Researcher: The surface this nanobody covers is mostly beta strand, running from the target's N-terminus across its sheet, with a short loop on one side and a helix on the other. The target is the phosphocarrier protein HPr from Streptomycetaceae.

Target sequence: MAETTVTIASPGGLRVRPASRIVQEAKGYVSDIRFLVDGKEASAKSLFSLQMLEMSHGKEIVIVANGHDEQTAVEAMAKLVESVVV

Starting nanobody: EVQLVESGGGLVQPGGSLRLSCAASGFSVRSFFISWVRQAPGKGLEWIGRIVTERNIDYNPSLKSLVTISRDNSKNTLYLQMNSLRAEDTATYYCARAAAGGVVGLGDVTKLHYWGQGTTVTVSS

Computed backbone of the complex, before any changes:
């Protein structure tokens, strides 16, 4: 299991389009990937689940991956979240 | 500035219980995973466990029956409850956190960046 914390820098948060990019990227990994915000958690491989999280500007997200590729998955998810600027 | 301050250590008899506190400042304990780690005299660092949320807590399997990690988000404070203490539990106890963006494997103390000064627990007859 590997984990990290990143801050949502995007002024618009992680809405449908960024969330869809997260899901598409997450499905490329074998690991179970979860996002945790304000005590709630969601699979990064389910767009519906991710949209239930309050992923607005300035929120911190804990990203947890568990599996064979957990390190690479966490790094990729963190970079993706940090790259969203809309 | 990120700070962690442990307290609650002291002398306790074998079989006794003790609750340690970790007061955090400069960040919200709600938003980060935070670890408890100990170091016995003359030994290396031993990971105890870490908390992300009240429903996402992992423990060192060797210590799971002896310890409970909790937090109080309104006080920005973590706790380590220790029960049935033994002489080998004598150690300095730390809380620690990774740098933001730092990736940490579960149980990996080498990636923890921010450390408190520690609180010493002595278990003695």
């Amino acid at each position: 299991m590997a984990e990290t914390t990143v801050t949502i820098a995007s002024p618009g948060g992680l809405r449908v389009r960024p969330a869809s990019r997260i899901v598409q990227e997450a499905k490329g990994y074998v690991s179970d990937i979860r996002f945790l915000v304000d005590g709630k958690e969601a699979s990064a491989k389910s767009l519906f689940s991710l949209q239930m999280l309050e992923m607005s500007h300035g929120k911190e997200i804990v990203i947890v991956a568990n599996g064979h590729d957990e390190q690479t998955a966490v790094e990729a998810m963190a970079k993706l979240v940090e790259s969203v600027v809309v | 500035e990120v700070q962690l301050v442990e307290s609650g250590g002291g002398l306790v008899q074998p079989g006794g219980s003790l609750r340690l506190s970790c007061a955090a400042s400069g960040f919200s304990v709600r938003s980060f995973f935070i670890s408890w780690v100990r170091q016995a005299p003359g030994k290396g660092l031993e990971w105890i466990g870490r908390i992300v949320t009240e429903r996402n807590i992992d423990y060192n399997p060797s210590l799971k029956s002896l310890v409970t990690i909790s937090r109080d988000n309104s006080k920005n404070t973590l706790y380590l409850q220790m029960n049935s203490l033994r002489a080998e539990d004598t150690a300095t106890y730390y809380c620690a956190r990774a740098a933001a963006g730092g990736v940490v494997g579960l149980g990996d103390v080498t990636k923890l960046h921010y450390w408190g000064q520690g609180t010493t627990v002595t278990v003695s007859s």

How should I read the comparisons?

Modeller: Every structure and binding change comes from a model's assessment of the predicted interface, and none is measured. Each mutant is built on the incumbent, the best design so far, and compared with it. Numbering runs sequentially along each chain, without an antibody scheme.

Researcher: What happens with arginine 30 to glutamine in CDR1, together with arginine 50 to leucine in CDR2?

Modeller: That mutant is expected to be a weaker binder. Arg30 forms a salt bridge with the target's Asp38, and Arg50 with its Glu3; without them, the nanobody cannot be placed reliably. Removing positive charges from an acidic surface probably hurts, though neither substitution can be singled out.

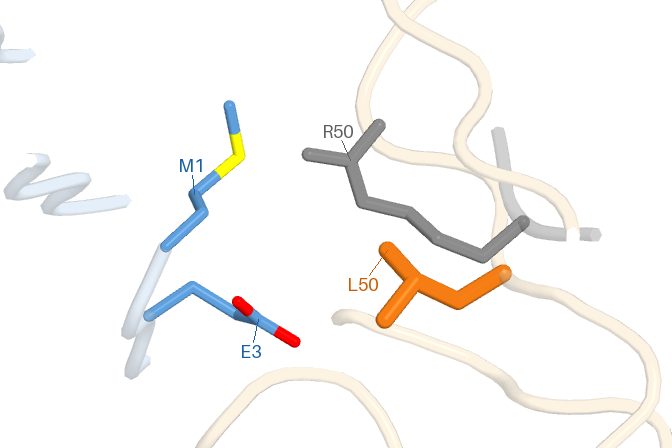
Arginine 50 to leucine, with the old side chain gray, the new one orange, and target residues Met1 and Glu3 blue. The close-ups each come from a single predicted structure, whose polar contacts are dashed; a bond that most other predictions lack is treated as absent in the text.

Researcher: And valine 104 to phenylalanine, in CDR3?

Modeller: It scores below the incumbent. Val104 pairs backbone to backbone with the target's Glu3, as neighbouring strands do. The mutant's placement is uncertain, but the ring may disturb that pairing.

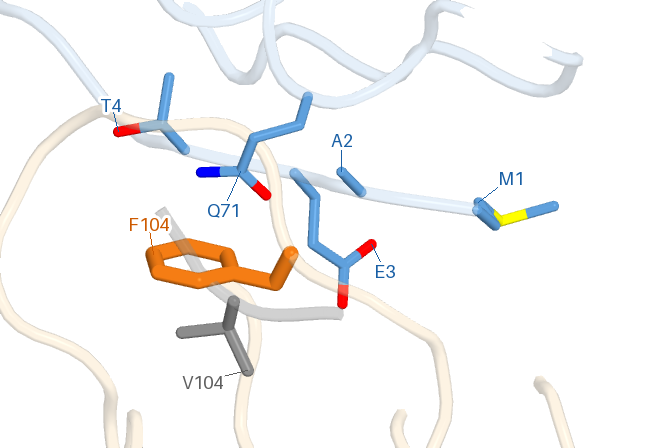
Valine 104 to phenylalanine, overlaid on the earlier pose, near target Glu3, Thr4 and Gln71.

Researcher: What about valine 104 to lysine?

Modeller: The predicted effect is negative. Lysine could in principle attract the target's Glu3, yet no dependable binding mode emerges. Valine's preference for an extended backbone may matter more than charge.

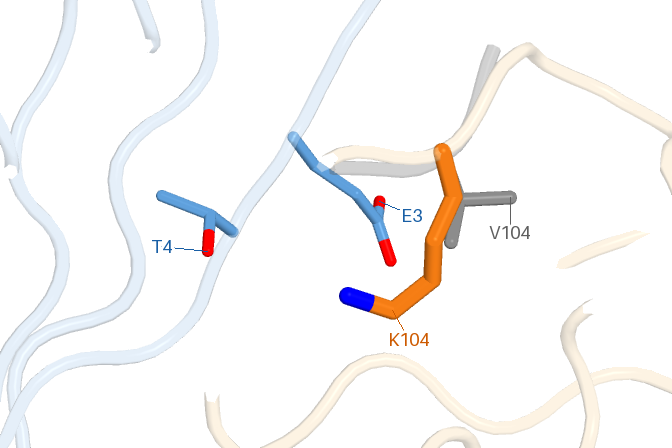
Valine 104 to lysine beside target Glu3 and Thr4.

Researcher: Next door, valine 103 to alanine?

Modeller: A weaker binder is expected. Val103 rests against the target's Thr4 and Val74, spanning strand and helix. Alanine is probably too short to reach both, and the modelled complex becomes doubtful.

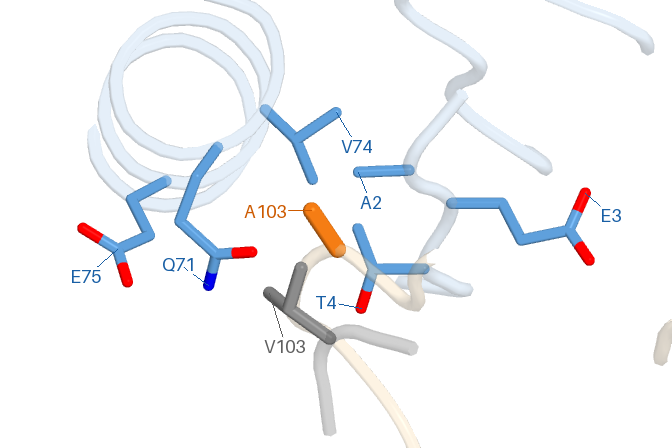
Valine 103 to alanine, overlaid on the earlier pose, near target Thr4, Gln71 and Val74.

Researcher: Further along CDR3, leucine 106 to tyrosine?

Modeller: This scores below the incumbent. Leu106 lies against the target's Met1, and their backbones share a hydrogen bond. Tyrosine leaves the docking unresolved; its rigid, polar-tipped ring may fit methionine less well.

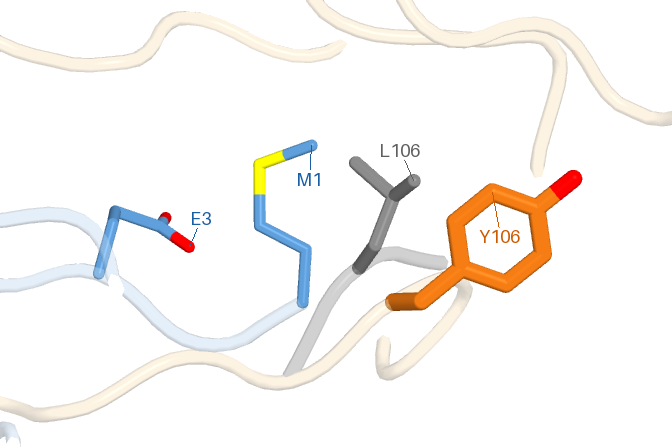
Leucine 106 to tyrosine with target Met1 and Glu3.

Researcher: How does glycine 101 to isoleucine fare, in the same loop?

Modeller: Its predicted effect is negative. The Gly101 backbone hydrogen-bonds to the target's Thr4 and Thr5. A branched side chain may obstruct that close approach, although the mutant's geometry is too uncertain to confirm it.

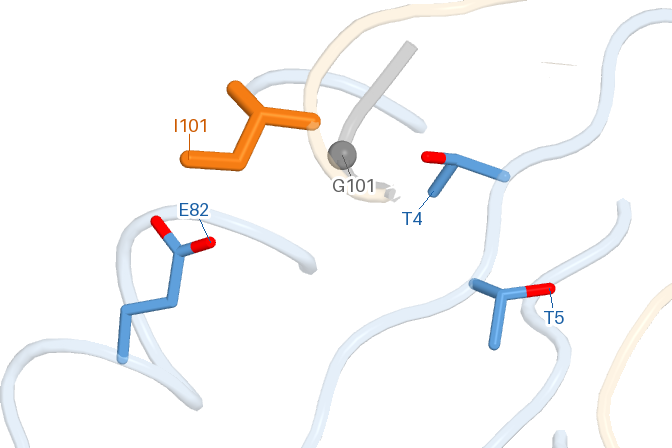
Glycine 101 to isoleucine, overlaid on the earlier pose, near target Thr4, Thr5 and Glu82.

Researcher: Suppose alanine 100 to glycine accompanies leucine 106 to tyrosine?

Modeller: The pair scores below the incumbent, with no trustworthy placement. Ala100 only grazes the target's Thr5, while Leu106 holds its Met1. The tyrosine is unfavorable alone, so the glycine's own effect is unclear.

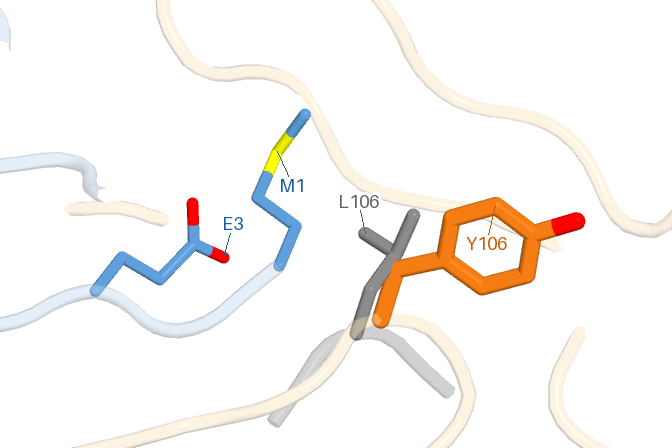
Leucine 106 to tyrosine in the double mutant, overlaid on the earlier pose, near target Met1 and Glu3.

Researcher: What does valine 104 to isoleucine do?

Modeller: It is expected to make a weaker binder. With just one extra carbon, the backbone pairing with the target's Glu3 is no longer reliably predicted. The contacts don't explain such sensitivity, but valine outranks all three alternatives.

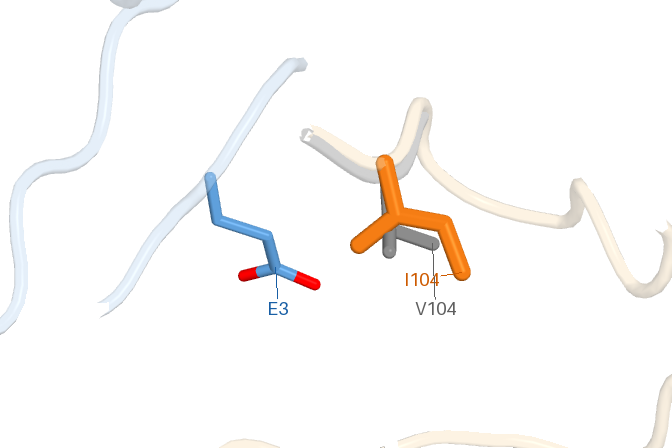
Valine 104 to isoleucine beside target Glu3.

Researcher: And valine 103 to lysine?

Modeller: The predicted effect is negative, and the complex is poorly defined. Lysine would bring a charge to where valine meets the target's Thr4 and Val74. Taken with alanine, this suggests a need for moderate nonpolar bulk.

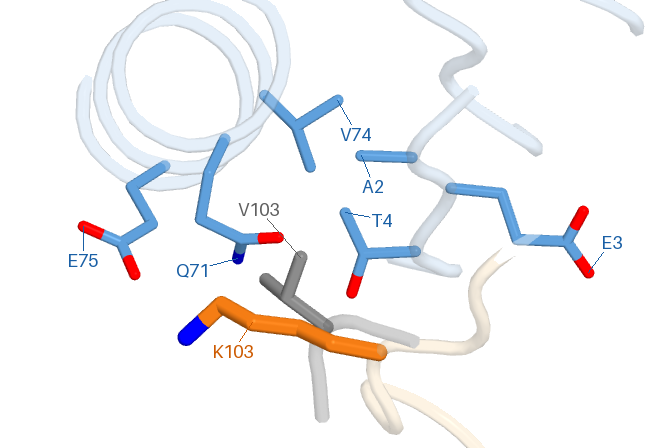
Valine 103 to lysine among target Thr4, Gln71, Val74 and Glu75.

Researcher: In CDR2, aspartate 58 to tryptophan?

Modeller: It scores level with the incumbent and is not kept. Aspartate hardly reaches the target's Met1, whereas tryptophan lies against it. Extra contact with a potentially mobile chain end may be worth little.

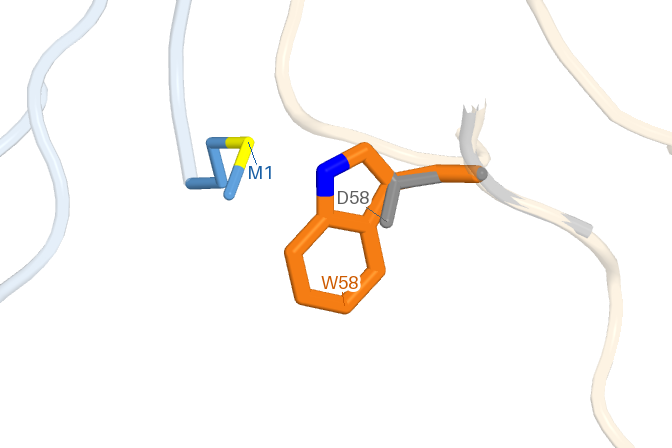
Aspartate 58 to tryptophan next to target Met1.

Researcher: What of phenylalanine 33 to glutamine in CDR1, with threonine 53 to tyrosine in CDR2?

Modeller: That combination is expected to be a weaker binder. Phe33 covers the target's Glu3 and Thr4, while Thr53 just brushes its Leu36 and Gly39. The mutant has no clear docking arrangement; lost aromatic packing, crowding by tyrosine, or both could be responsible.

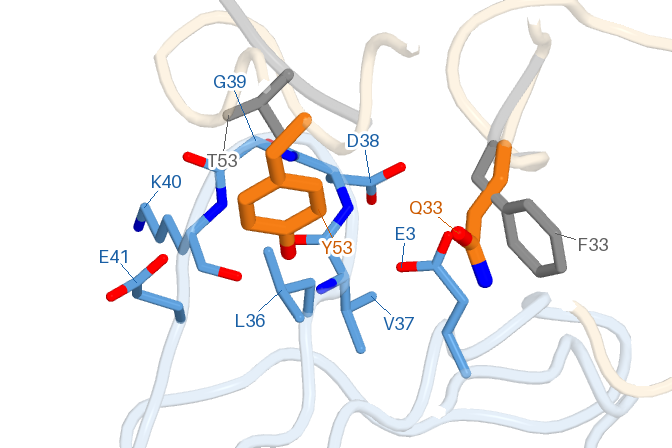
Phenylalanine 33 to glutamine and threonine 53 to tyrosine, overlaid on the earlier pose, near target Glu3, Leu36 and Gly39.

Researcher: Back in CDR3, glycine 105 to isoleucine?

Modeller: This scores far above the incumbent and replaces it. Glycine scarcely meets the target's Met1 and Ala2, but isoleucine packs against Ala2 and the helix residue Gln71. It probably fills space between strand and helix, and may also steady the extended loop.

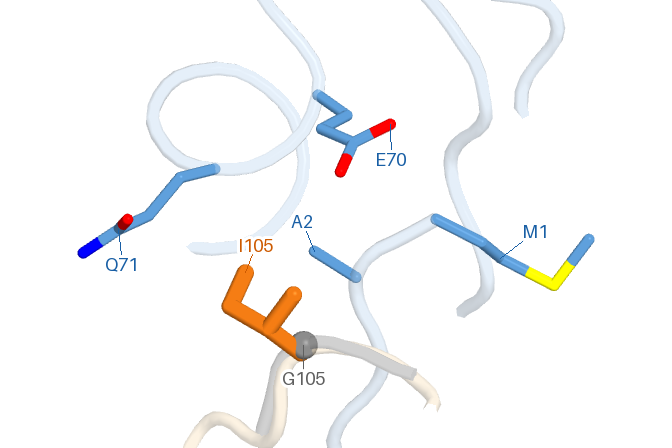
Glycine 105 to isoleucine among target Met1, Ala2, Glu70 and Gln71.

Researcher: With Ile105 in place, arginine 50 to proline?

Modeller: The predicted effect is strongly negative. The salt bridge and packing with the target's Glu3 are given up, and no convincing complex forms. Proline also lacks a backbone hydrogen-bond donor and may distort the nanobody's strand, so charge need not be the whole cause.

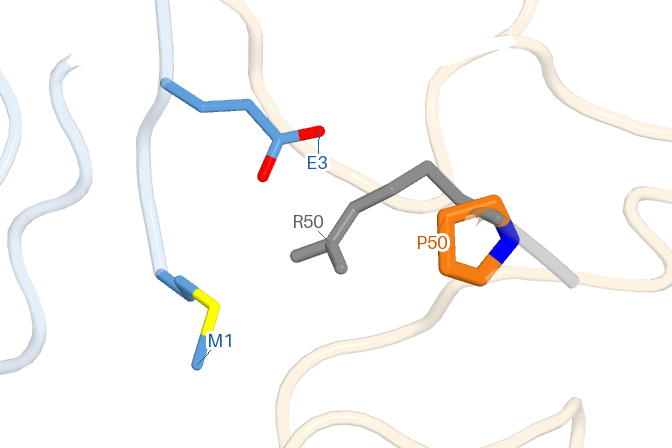
Arginine 50 to proline, overlaid on the earlier pose, near target Met1 and Glu3.

Researcher: How about glycine 102 to threonine, in CDR3?

Modeller: It is expected to be a stronger binder and becomes the incumbent. The backbone hydrogen bond to the target's Thr4 persists, while Ile105 loses contact with target Gln71, so the contacts don't account for the gain. Threonine may favor a strand-like shape before binding.

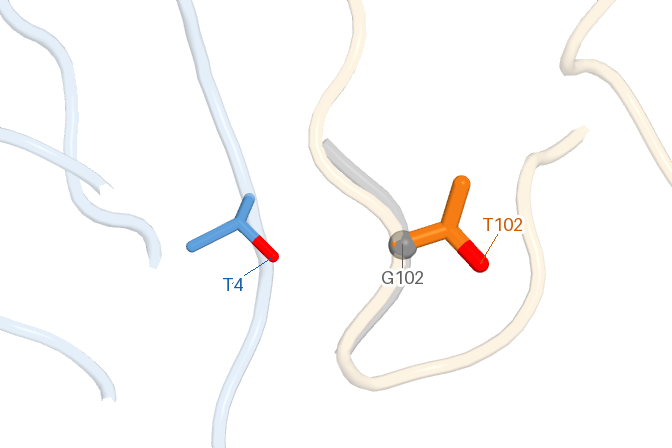
Glycine 102 to threonine beside target Thr4.

Researcher: And isoleucine 105 to phenylalanine?

Modeller: The predicted effect is neutral, so isoleucine stays. The ring keeps the contact with the target's Ala2 and adds Glu70 and Gln71. Apparently either hydrophobic side chain suffices, and reaching the helix adds little.

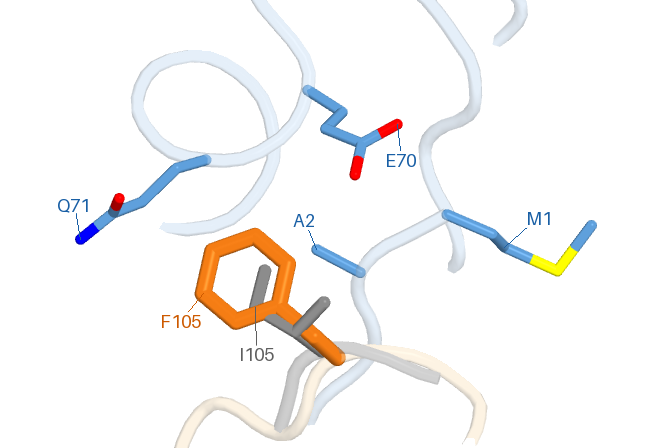
Isoleucine 105 to phenylalanine among target Ala2, Glu70 and Gln71.

Researcher: In CDR2, valine 52 to tyrosine?

Modeller: That scores above the incumbent and is carried forward. Both side chains sit on the target's Leu36 and Val62, a hydrophobic patch that a ring may cover better. Elsewhere, the nanobody's Ser31 gains hydrogen bonds to target Thr5 and Glu60. Meanwhile, Arg30 loses its salt bridge, and Phe33 and Arg50 stop packing against target Thr4 and Glu3 respectively, so the benefit may involve a wider shift.

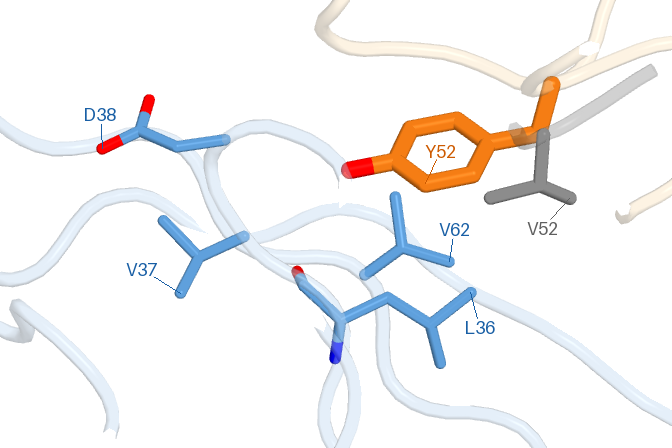
Valine 52 to tyrosine with target Leu36, Val37, Asp38 and Val62.

Researcher: What comes of phenylalanine 33 to tyrosine?

Modeller: It scores about the same, and phenylalanine remains. Either ring contacts the target's Glu3 and Val62, suggesting the hydroxyl adds little. Val104 gains packing against that glutamate, while Ser31 loses its backbone hydrogen bond to target Thr5.

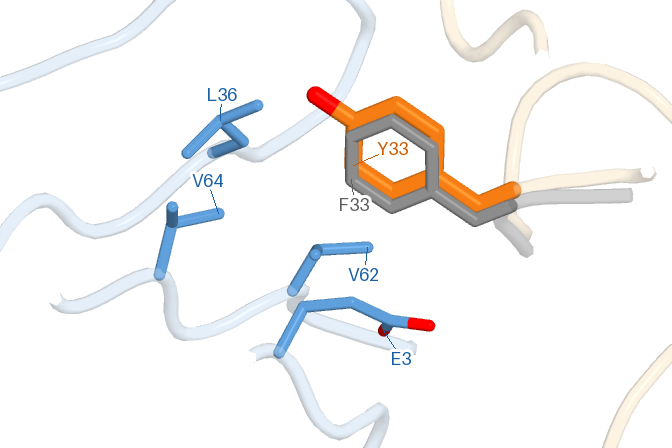
Phenylalanine 33 to tyrosine near target Glu3, Leu36, Val62 and Val64.

Researcher: And phenylalanine 32 to arginine in CDR1, with threonine 53 to asparagine?

Modeller: The predicted effect is positive, and both are kept. Arg32 preserves phenylalanine's packing against the target's Thr5 and adds a salt bridge to its Glu60. Asn53 hydrogen-bonds to the backbone of target Gly39, which threonine only skims. Tyr52 also engages that glycine and Phe33 reaches target Leu36, though Ser31 loses its bond to Thr5. Both substitutions plausibly improve the polar fit, but their contributions cannot be separated.

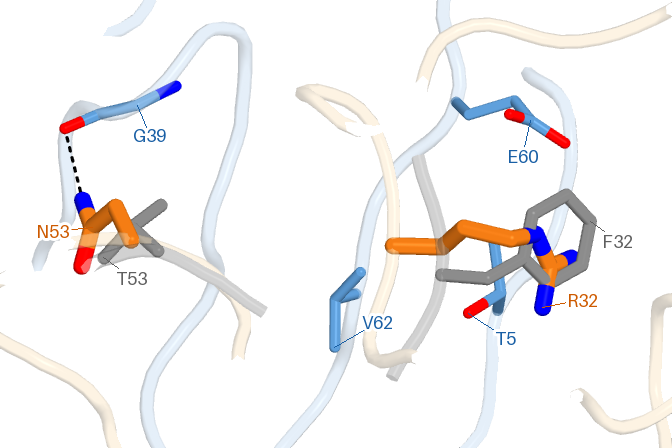
Phenylalanine 32 to arginine and threonine 53 to asparagine with target Thr5, Gly39, Glu60 and Val62.

Researcher: Which design ranks highest overall?

Modeller: The one carrying Arg32, Tyr52, Asn53, Thr102 and Ile105. It is expected to be a far stronger binder than the start, and its interface is modelled with confidence.

Final nanobody: EVQLVESGGGLVQPGGSLRLSCAASGFSVRSRFISWVRQAPGKGLEWIGRIYNERNIDYNPSLKSLVTISRDNSKNTLYLQMNSLRAEDTATYYCARAAAGTVVILGDVTKLHYWGQGTTVTVSS

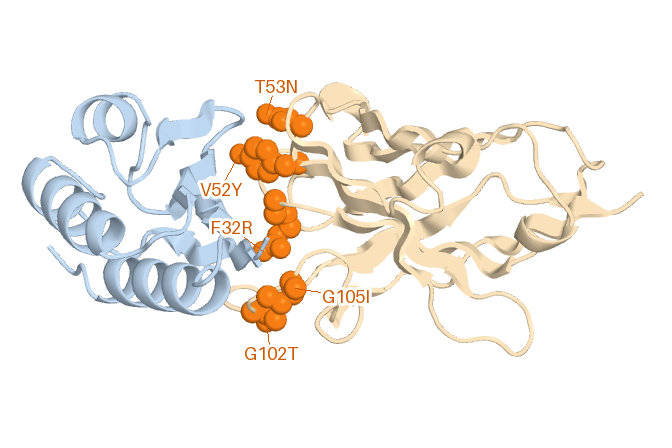
The final complex, with the target pale blue, the nanobody pale orange, and side chains that differ from the start as orange spheres.

Researcher: So what does this target want from a binder?

Modeller: The predictions favor a CDR3 lying along the target's first five residues, held by backbone hydrogen bonds from nanobody positions 101, 102, 104 and 106. They prefer glycine at 101, threonine at 102, valine at 103 and 104, leucine at 106, and a substantial hydrophobic side chain at 105 against target Ala2.

Across the sheet, they favor aromatic rings at nanobody positions 33 and 52 over target Leu36 and Val62. Polar groups surround these: Ser31 and Arg32 meet target Glu60, Asn53 meets Gly39, and Asn56 meets Arg34 and Glu41.

They argue against bulk at 101, shrinking or charging 103, enlarging 104, tyrosine at 106 and especially proline at 50. Larger rings at 58 or 105 add contact without a predicted gain.